# Minibinder variants against the addiction module toxin RelE

The target is the addiction module toxin RelE from Limosilactobacillus.

Target sequence: MKIEQVPTFKRNVKKLKRKHYDMERLKKVVKLIVENDVEELKRKHKLGIIKGTRPTVWHVHVDRSYNDDWVLCYRIENNRLVLLLLTTGNHDVLKHIPY

Starting minibinder sequence: SNELLAYSAAEHIEIHALLVRGLVRSAPPDISMREIRRKVRRITDYLAEAIGLSPGERRAKYREFLARAIELLRRKAQ

Predicted starting complex, target first:
């Protein structure tokens, strides 16, 4: 699978790394997305959609240990062969989701 | 090269194996064998690009991923 990291996502990962966020938690939830483990994503990661997007933008909670305020927004394209990582961070990142 | 969220070669292999599972989970029940082979070829080519597989390694990985996809499709149909 091509995992594409858009500029907004890259900037926000850099911010989280400087705050010493554990990037292995982000990589783990990305593996669940790639595997299409919808039940685990729903049960442990609050899988949902951002309403009104075309194509659909999904969102998950990466992990609960950061005051349950670490989200990831992504899109799946090319019949699940491309994963676009759009943004990550606290819930304020949902205000400016890139296409 | 300078990916901020970087994956090792072993992690790339795991990710592409998980992608095969994900494609089967999302596949319609009437998916053709031609379409499965096409998708598995593309997954294999992405892995080969990511970690630099030789032609022989690419062929072996394609056969491995295809066998796995076929087995997963059989289980899904049960």
């Amino acid at each position: 699978m091509k995992i594409e990291q858009v500029p907004t996502f890259k900037r926000n990962v850099k911010k989280l790394k400087r705050k010493h966020y554990d990037m292995e938690r982000l990589k783990k939830v990305v593996k669940l997305i790639v595997e299409n483990d919808v039940e685990e994503l729903k049960r442990k990661h609050k899988l949902g959609i951002i309403k009104g997007t075309r194509p659909t933008v999904w969102h998950v909670h990466v992990d609960r240990s950061y005051n349950d305020d670490w989200v990831l927004c992504y899109r799946i394209e090319n019949n699940r062969l491309v994963l676009l990582l759009l943004t990550t961070g606290n819930h304020d990142v949902l205000k400016h989701i890139p296409y | 090269s300078n990916e901020l969220l970087a994956y090792s070669a072993a992690e790339h292999i795991e990710i592409h194996a998980l992608l095969v599972r994900g494609l089967v989970r999302s596949a319609p029940p009437d998916i053709s064998m031609r379409e499965i082979r096409r998708k598995v070829r593309r997954i294999t080519d992405y892995l080969a690009e990511a970690i630099g597989l030789s032609p022989g390694e690419r062929r072996a990985k394609y056969r491995e991923f295809l066998a796995r996809a076929i087995e997963l499709l059989r289980r899904k149909a049960q």

All structures and binding effects described here are computed predictions, and none has been measured.

## The binder's N-terminal loop and first helix

The predicted effect of the binder changes L5->K + E11->I on binding is strongly unfavorable relative to the starting design, which is the first incumbent. Binder L5 rests against target F9, L26 and K27, while binder E11 forms a salt bridge with target K27 and lies near the like-charged target E24. The mutant cannot be placed reliably on the target. A charge in a largely nonpolar site and the loss of a salt bridge are both plausible causes.

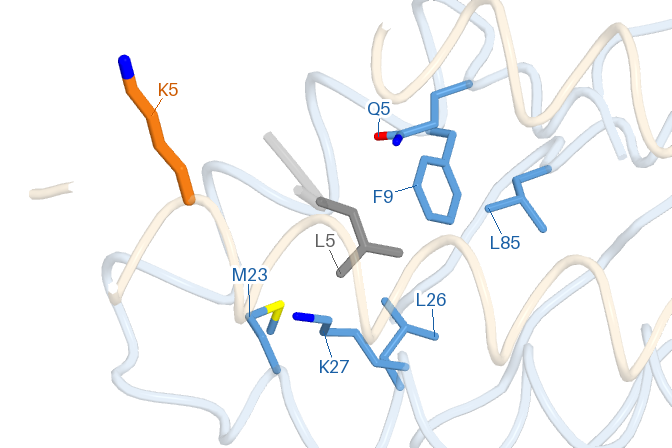
L5->K, overlaid on the incumbent's pose near target F9, L26 and K27, with the old side chain gray, the new one orange and target residues blue. These views use one predicted model apiece and draw its polar contacts as dashes; some don't hold up in repeat predictions, and the text doesn't count them.

The G22->Y mutant, modelled in complex with the target, is seemingly a much weaker binder. Binder G22, in the first helix, only grazes target V34, E35, N36 and R80. No dependable pose emerges with tyrosine, possibly because the helix passes too close to the target to admit a ring.

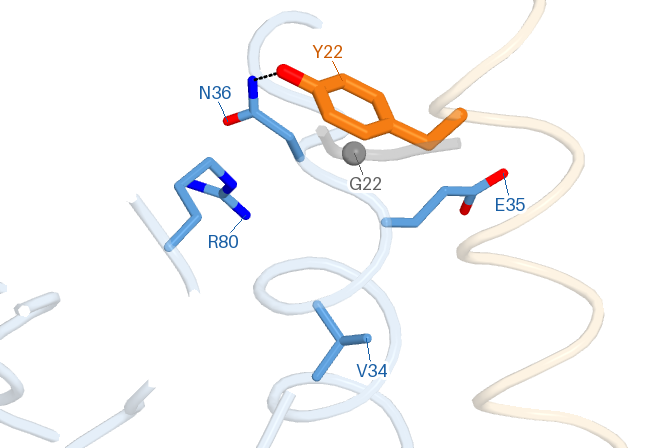
G22->Y beside target V34, E35, N36 and R80.

With R25->N in the binder, predicted binding worsens. Further along the same helix, R25 lies against target E35 and N36, forming a salt bridge with E35 and a hydrogen bond to its backbone. The mutant's placement is uncertain, but a short, neutral asparagine probably cannot replace arginine's reach and charge.

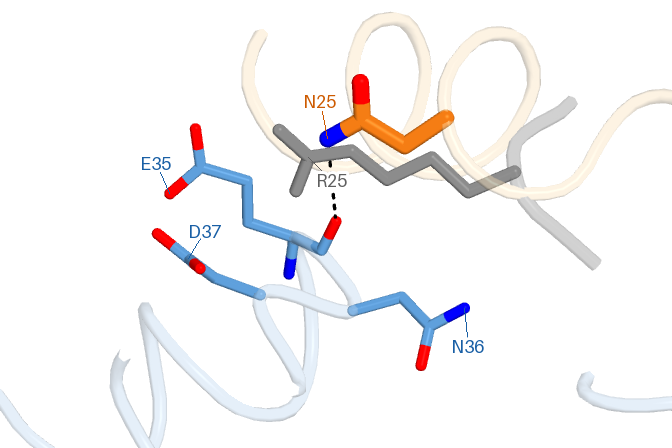
R25->N beside target E35, N36 and D37.

G22->Q is predicted to reduce binding sharply, and it yields no well-defined complex. Glutamine is slimmer and more flexible than tyrosine, so their shared result suggests little room for a side chain against target V34, E35 and N36.

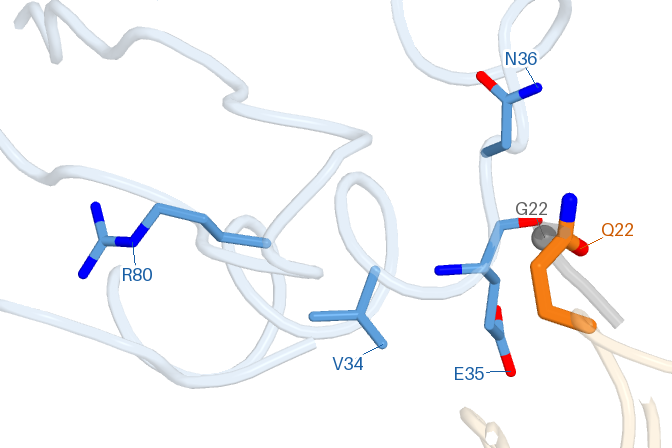
G22->Q with target V34, E35, N36 and R80.

The computed effect of Y7->H on binding is strongly unfavorable. Y7, in the binder's loop, contacts target I3 and K27, whereas the histidine mutant has no reliable pose. A smaller, more polar ring may cover the nonpolar parts of those side chains less well.

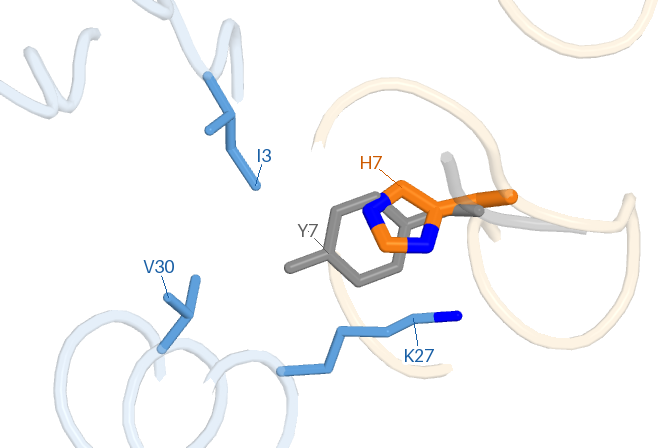
Y7->H, overlaid on the incumbent's pose near target I3, K27 and V30.

The H16->Q mutant, modelled with the target, appears to be a much stronger binder. H16, in the binder's first helix, hydrogen bonds to the backbone of target M1. Glutamine keeps that bond and also packs against M1, suggesting that its flexible side chain fits the target's N-terminus more closely. This mutant becomes the incumbent.

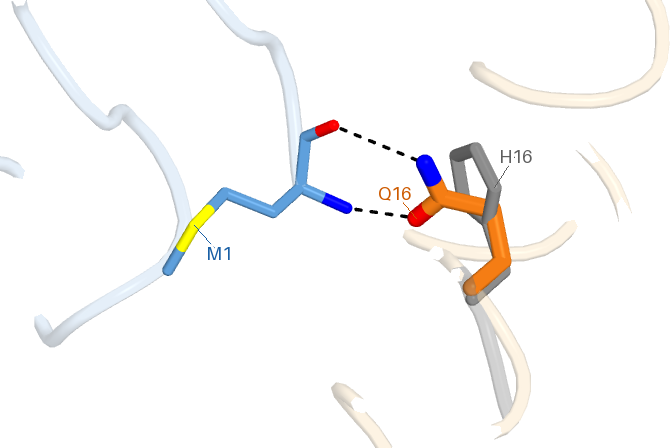
H16->Q beside target M1.

With Y7->F + E11->Y in the binder, predicted binding worsens greatly. The changes remove the hydroxyl from the ring that meets target I3 and K27, along with the charge that pairs with K27. The resulting complex is poorly defined, and neither change can be blamed separately.

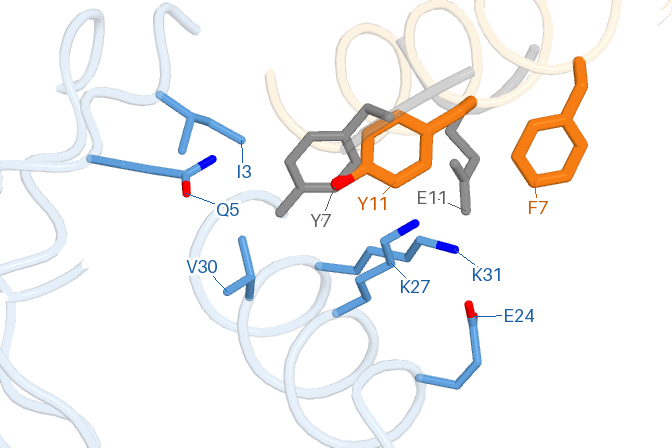
Y7->F + E11->Y, overlaid on the incumbent's pose near target I3, E24 and K27.

Y7->Q is predicted to reduce binding greatly, leaving no trustworthy pose. Together with the histidine result, this suggests that the surface formed by target I3 and K27 prefers tyrosine's broad ring to a smaller polar group.

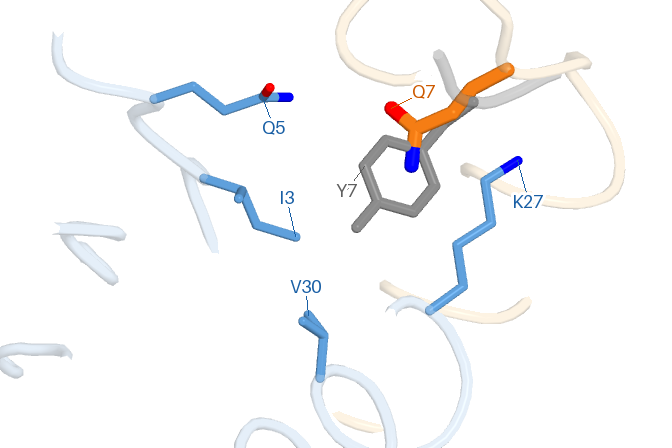
Y7->Q, overlaid on the incumbent's pose near target I3, Q5, K27 and V30.

## The target's N-terminus

The predicted effect of H12->W + Y46->N on binding is strongly unfavorable. H12, in the binder's first helix, has no consistent partner, while tryptophan there reaches target I3. Y46, in the binder's second helix, covers target M1 and K2, but asparagine retains only K2. Binder L5 also loses contact with target M23. The missing tyrosine ring may be costly, although the bulky tryptophan could contribute too.

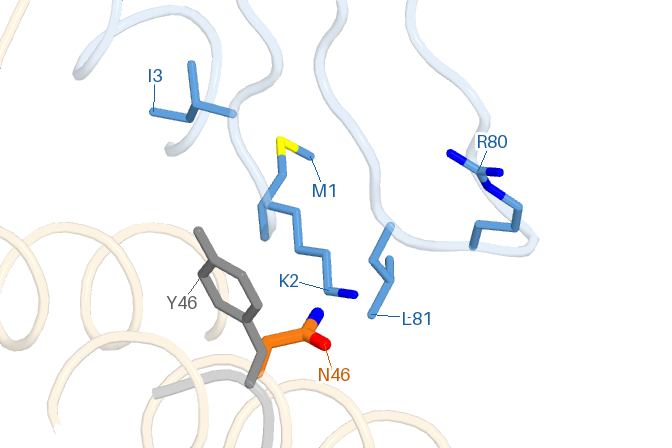
Y46->N beside target M1, K2, I3 and L81.

The Y46->E mutant, modelled in the complex, is seemingly a far weaker binder. Glutamate still touches target M1 and K2 and adds hydrogen bonds to their backbone, but binder Q16 loses both its hydrogen bond and its packing with M1. The new polar contacts apparently fail to make up for the lost ring and the disturbed Q16 interaction.

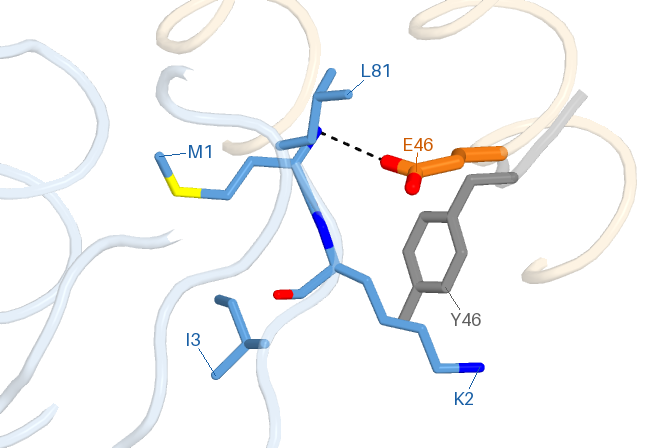
Y46->E with target M1, K2, I3 and L81.

## The target's helices and neighboring residues

With L5->Q + G22->E in the binder, predicted binding worsens severely, and the mutant's position on the target is unresolved. Glutamine puts a polar group where leucine meets target F9, M23, L26 and K27, while glutamate adds bulk and negative charge near target E35. Either could be responsible, and the result is consistent with the other replacements of binder G22.

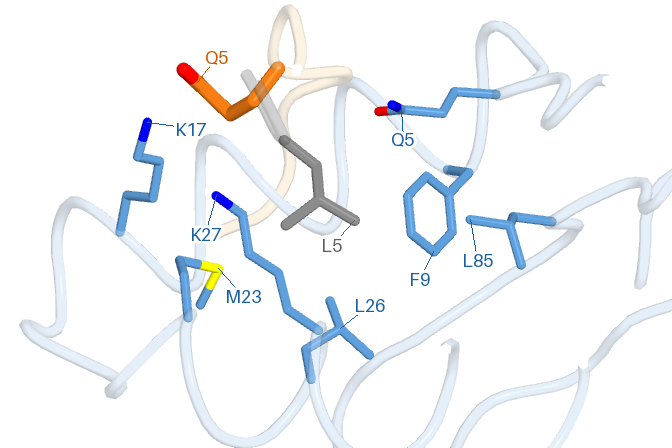
L5->Q, overlaid on the incumbent's pose near target F9, M23, L26 and K27.

L4->P is predicted to enhance binding. In the binder's loop, L4 lies against target K10 and K14 and hydrogen bonds through its backbone to target K17. Proline preserves these interactions and adds contact with target V13. Its ring restricts the backbone, which may also hold the loop in a suitable shape. The change joins H16->Q in the incumbent.

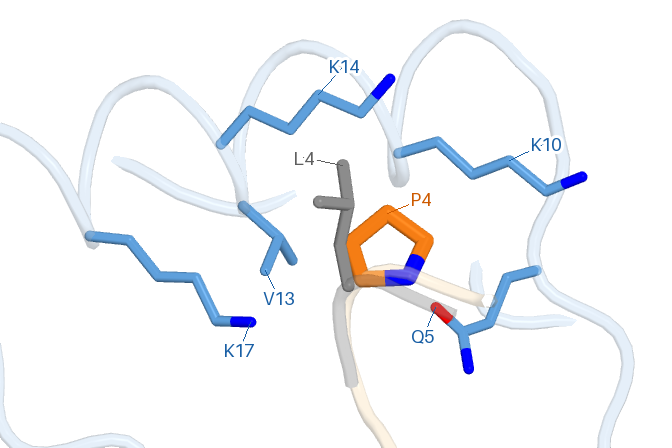
L4->P beside target K10, V13, K14 and K17.

The computed effect of L18->V on binding is unfavorable. Valine, in the binder's first helix, keeps leucine's contacts with target K31 and E35 and adds target V34, but binder Y7 loses contact with target I3. Valine branches close to the backbone and generally suits helices less well, which may outweigh the added contact.

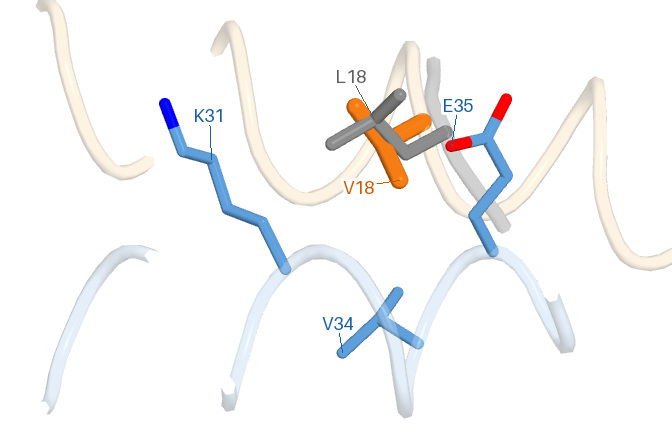
L18->V beside target K31, V34 and E35.

The E3->H mutant, modelled with the target, appears to be a weaker binder. E3, in the binder's loop, packs against target Q5 and hydrogen bonds to it, whereas histidine only brushes target Q5 and K10. Loss of that polar contact is a likely cause.

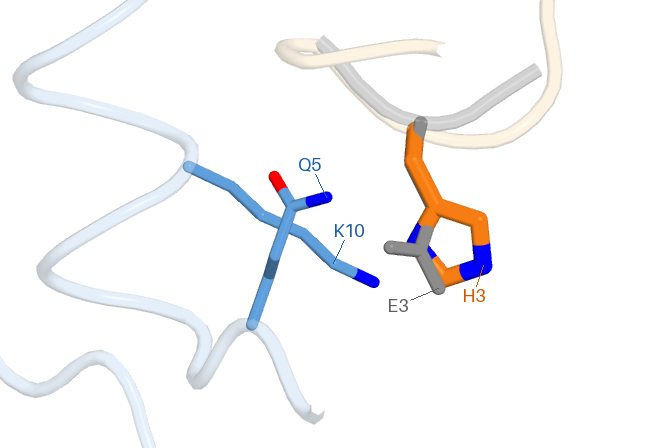
E3->H near target Q5 and K10.

With I15->W + R25->H in the binder, predicted binding worsens greatly. In the incumbent's first helix, I15 sits against target I3 and V34, while binder R25 bonds to the backbone of target E35 and N36 and pairs with the charge of E35. The mutant has no dependable pose. Tryptophan may crowd its site and histidine may be too short, but their effects cannot be separated.

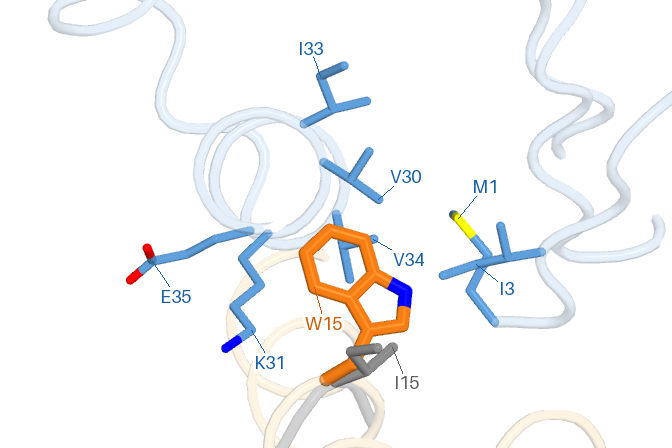
I15->W, overlaid on the incumbent's pose near target I3, V30, K31 and V34.

L18->A + L19->A is predicted to enhance binding. Binder A18 retains contact with target K31 and E35, and binder A19 keeps target M1 but loses V34. Nearby, binder I15 exchanges target V34 for K31, and binder R25 gains target D37. Binder Y7 and E14 stop packing against target I3 and K27's helical neighbor K31, respectively, and binder R21 now lies near the like-charged K31.

These mixed shifts do not explain the gain. Small, helix-favoring alanines may let the first helix settle better, but neither can be credited alone. Both are carried into the incumbent.

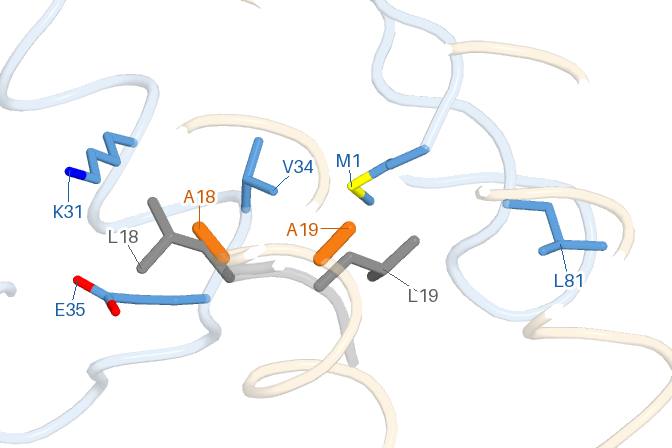
L18->A + L19->A beside target M1, K31, V34 and E35.

## The binder's second helix

The predicted effect of the binder change E35->H on binding is essentially null. Binder E35 only skims target N79, and histidine makes no persistent contact, as expected of a peripheral position. The incumbent is retained.

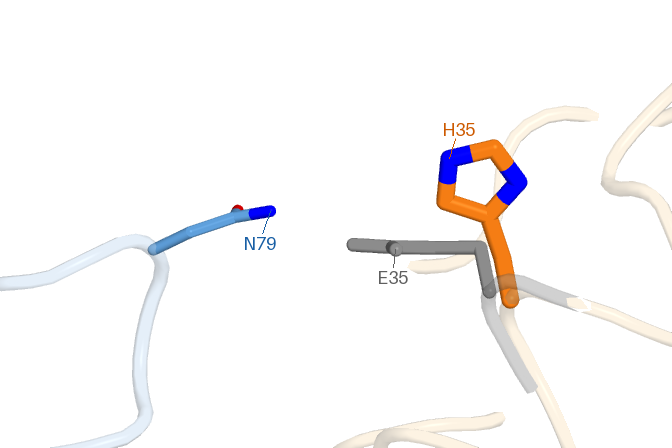
Binder E35->H near target N79.

The K39->L mutant, modelled in the complex, seemingly binds about as well as the incumbent. Binder K39 hydrogen bonds to the side chain and backbone of target N79 and rests on target L81. Leucine keeps only the L81 contact, so those hydrogen bonds may contribute little, or nonpolar packing may offset their loss. The change is not kept.

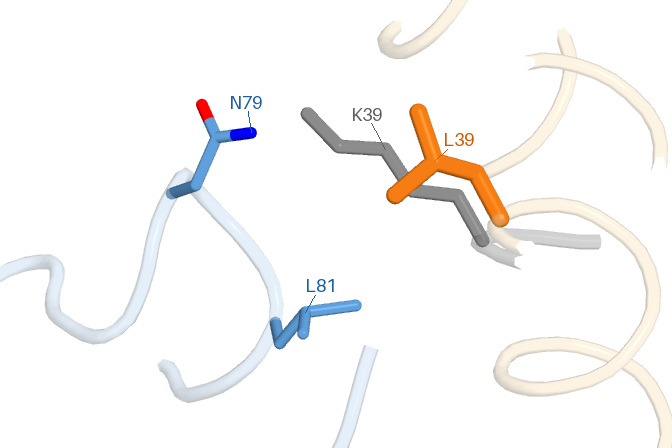
K39->L beside target N79 and L81.

With R38->Q + Y46->F in the binder, predicted binding holds about steady. Glutamine gives up arginine's marginal contact with target L81, and phenylalanine covers target M1 and K2 as tyrosine does, although binder Q16 no longer packs against M1. Set beside the asparagine and glutamate mutants, this suggests that the ring at binder position 46 matters more than its hydroxyl. The incumbent stands.

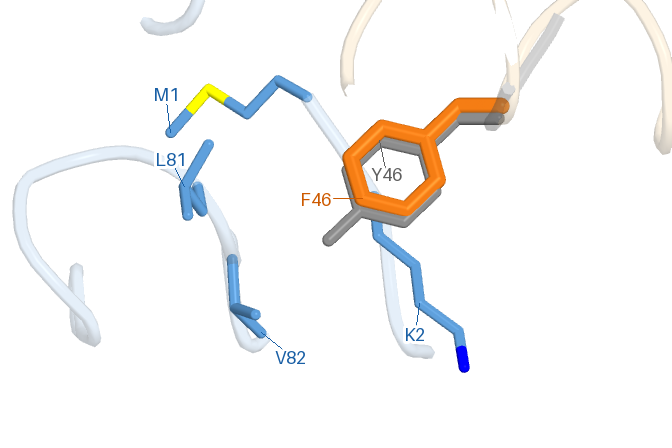
Y46->F with target M1, K2, L81 and V82.

## The interface as a whole

The best design overall carries L4->P + H16->Q + L18->A + L19->A and is predicted to bind far better than the starting design. Its interface is modelled with confidence.

Final sequence: SNEPLAYSAAEHIEIQAAAVRGLVRSAPPDISMREIRRKVRRITDYLAEAIGLSPGERRAKYREFLARAIELLRRKAQ

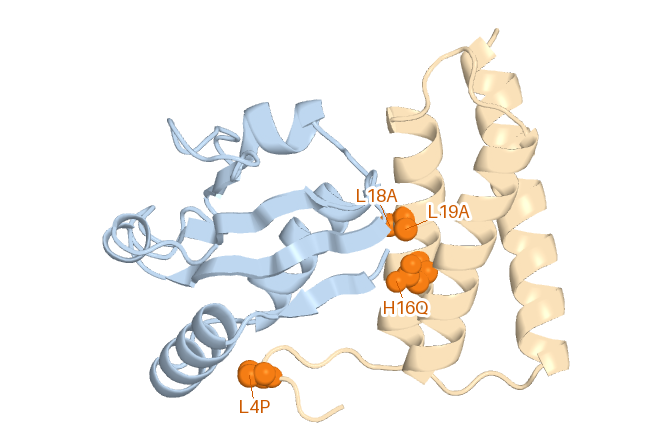
The whole final complex, with the target pale blue, the binder pale orange and the side chains that differ from the start as orange spheres.

In the binder's loop, the predictions favor a hydrogen-bonding glutamate at position 3 for target Q5, proline at 4 against target K10, V13 and K14, and tyrosine at 7 against target K27. They also support keeping a nonpolar leucine at 5 among target F9, M23 and L26, although it is replaced only in paired changes.

Along the first helix, the favored design pairs binder E11, E14 and R21 with the opposite charges of target K27, K31 and E35, and sets binder I15 against target I3, though none of these roles is tested alone. The predictions prefer glutamine at binder position 16 for target M1, alanines together at 18 and 19, glycine at 22, and a long arginine at 25 reaching the backbone of target E35. On the second helix, they favor an aromatic ring at 46 over target M1 and K2, while binder positions 35, 38 and 39 appear tolerant of the changes tried.

The predictions argue against bulk at binder position 22, smaller polar residues at 7 or 46, histidine at 3, valine at 18 and a shorter side chain at 25. They also caution against judging a change by its new contacts alone, since a local gain can accompany a loss elsewhere in the interface.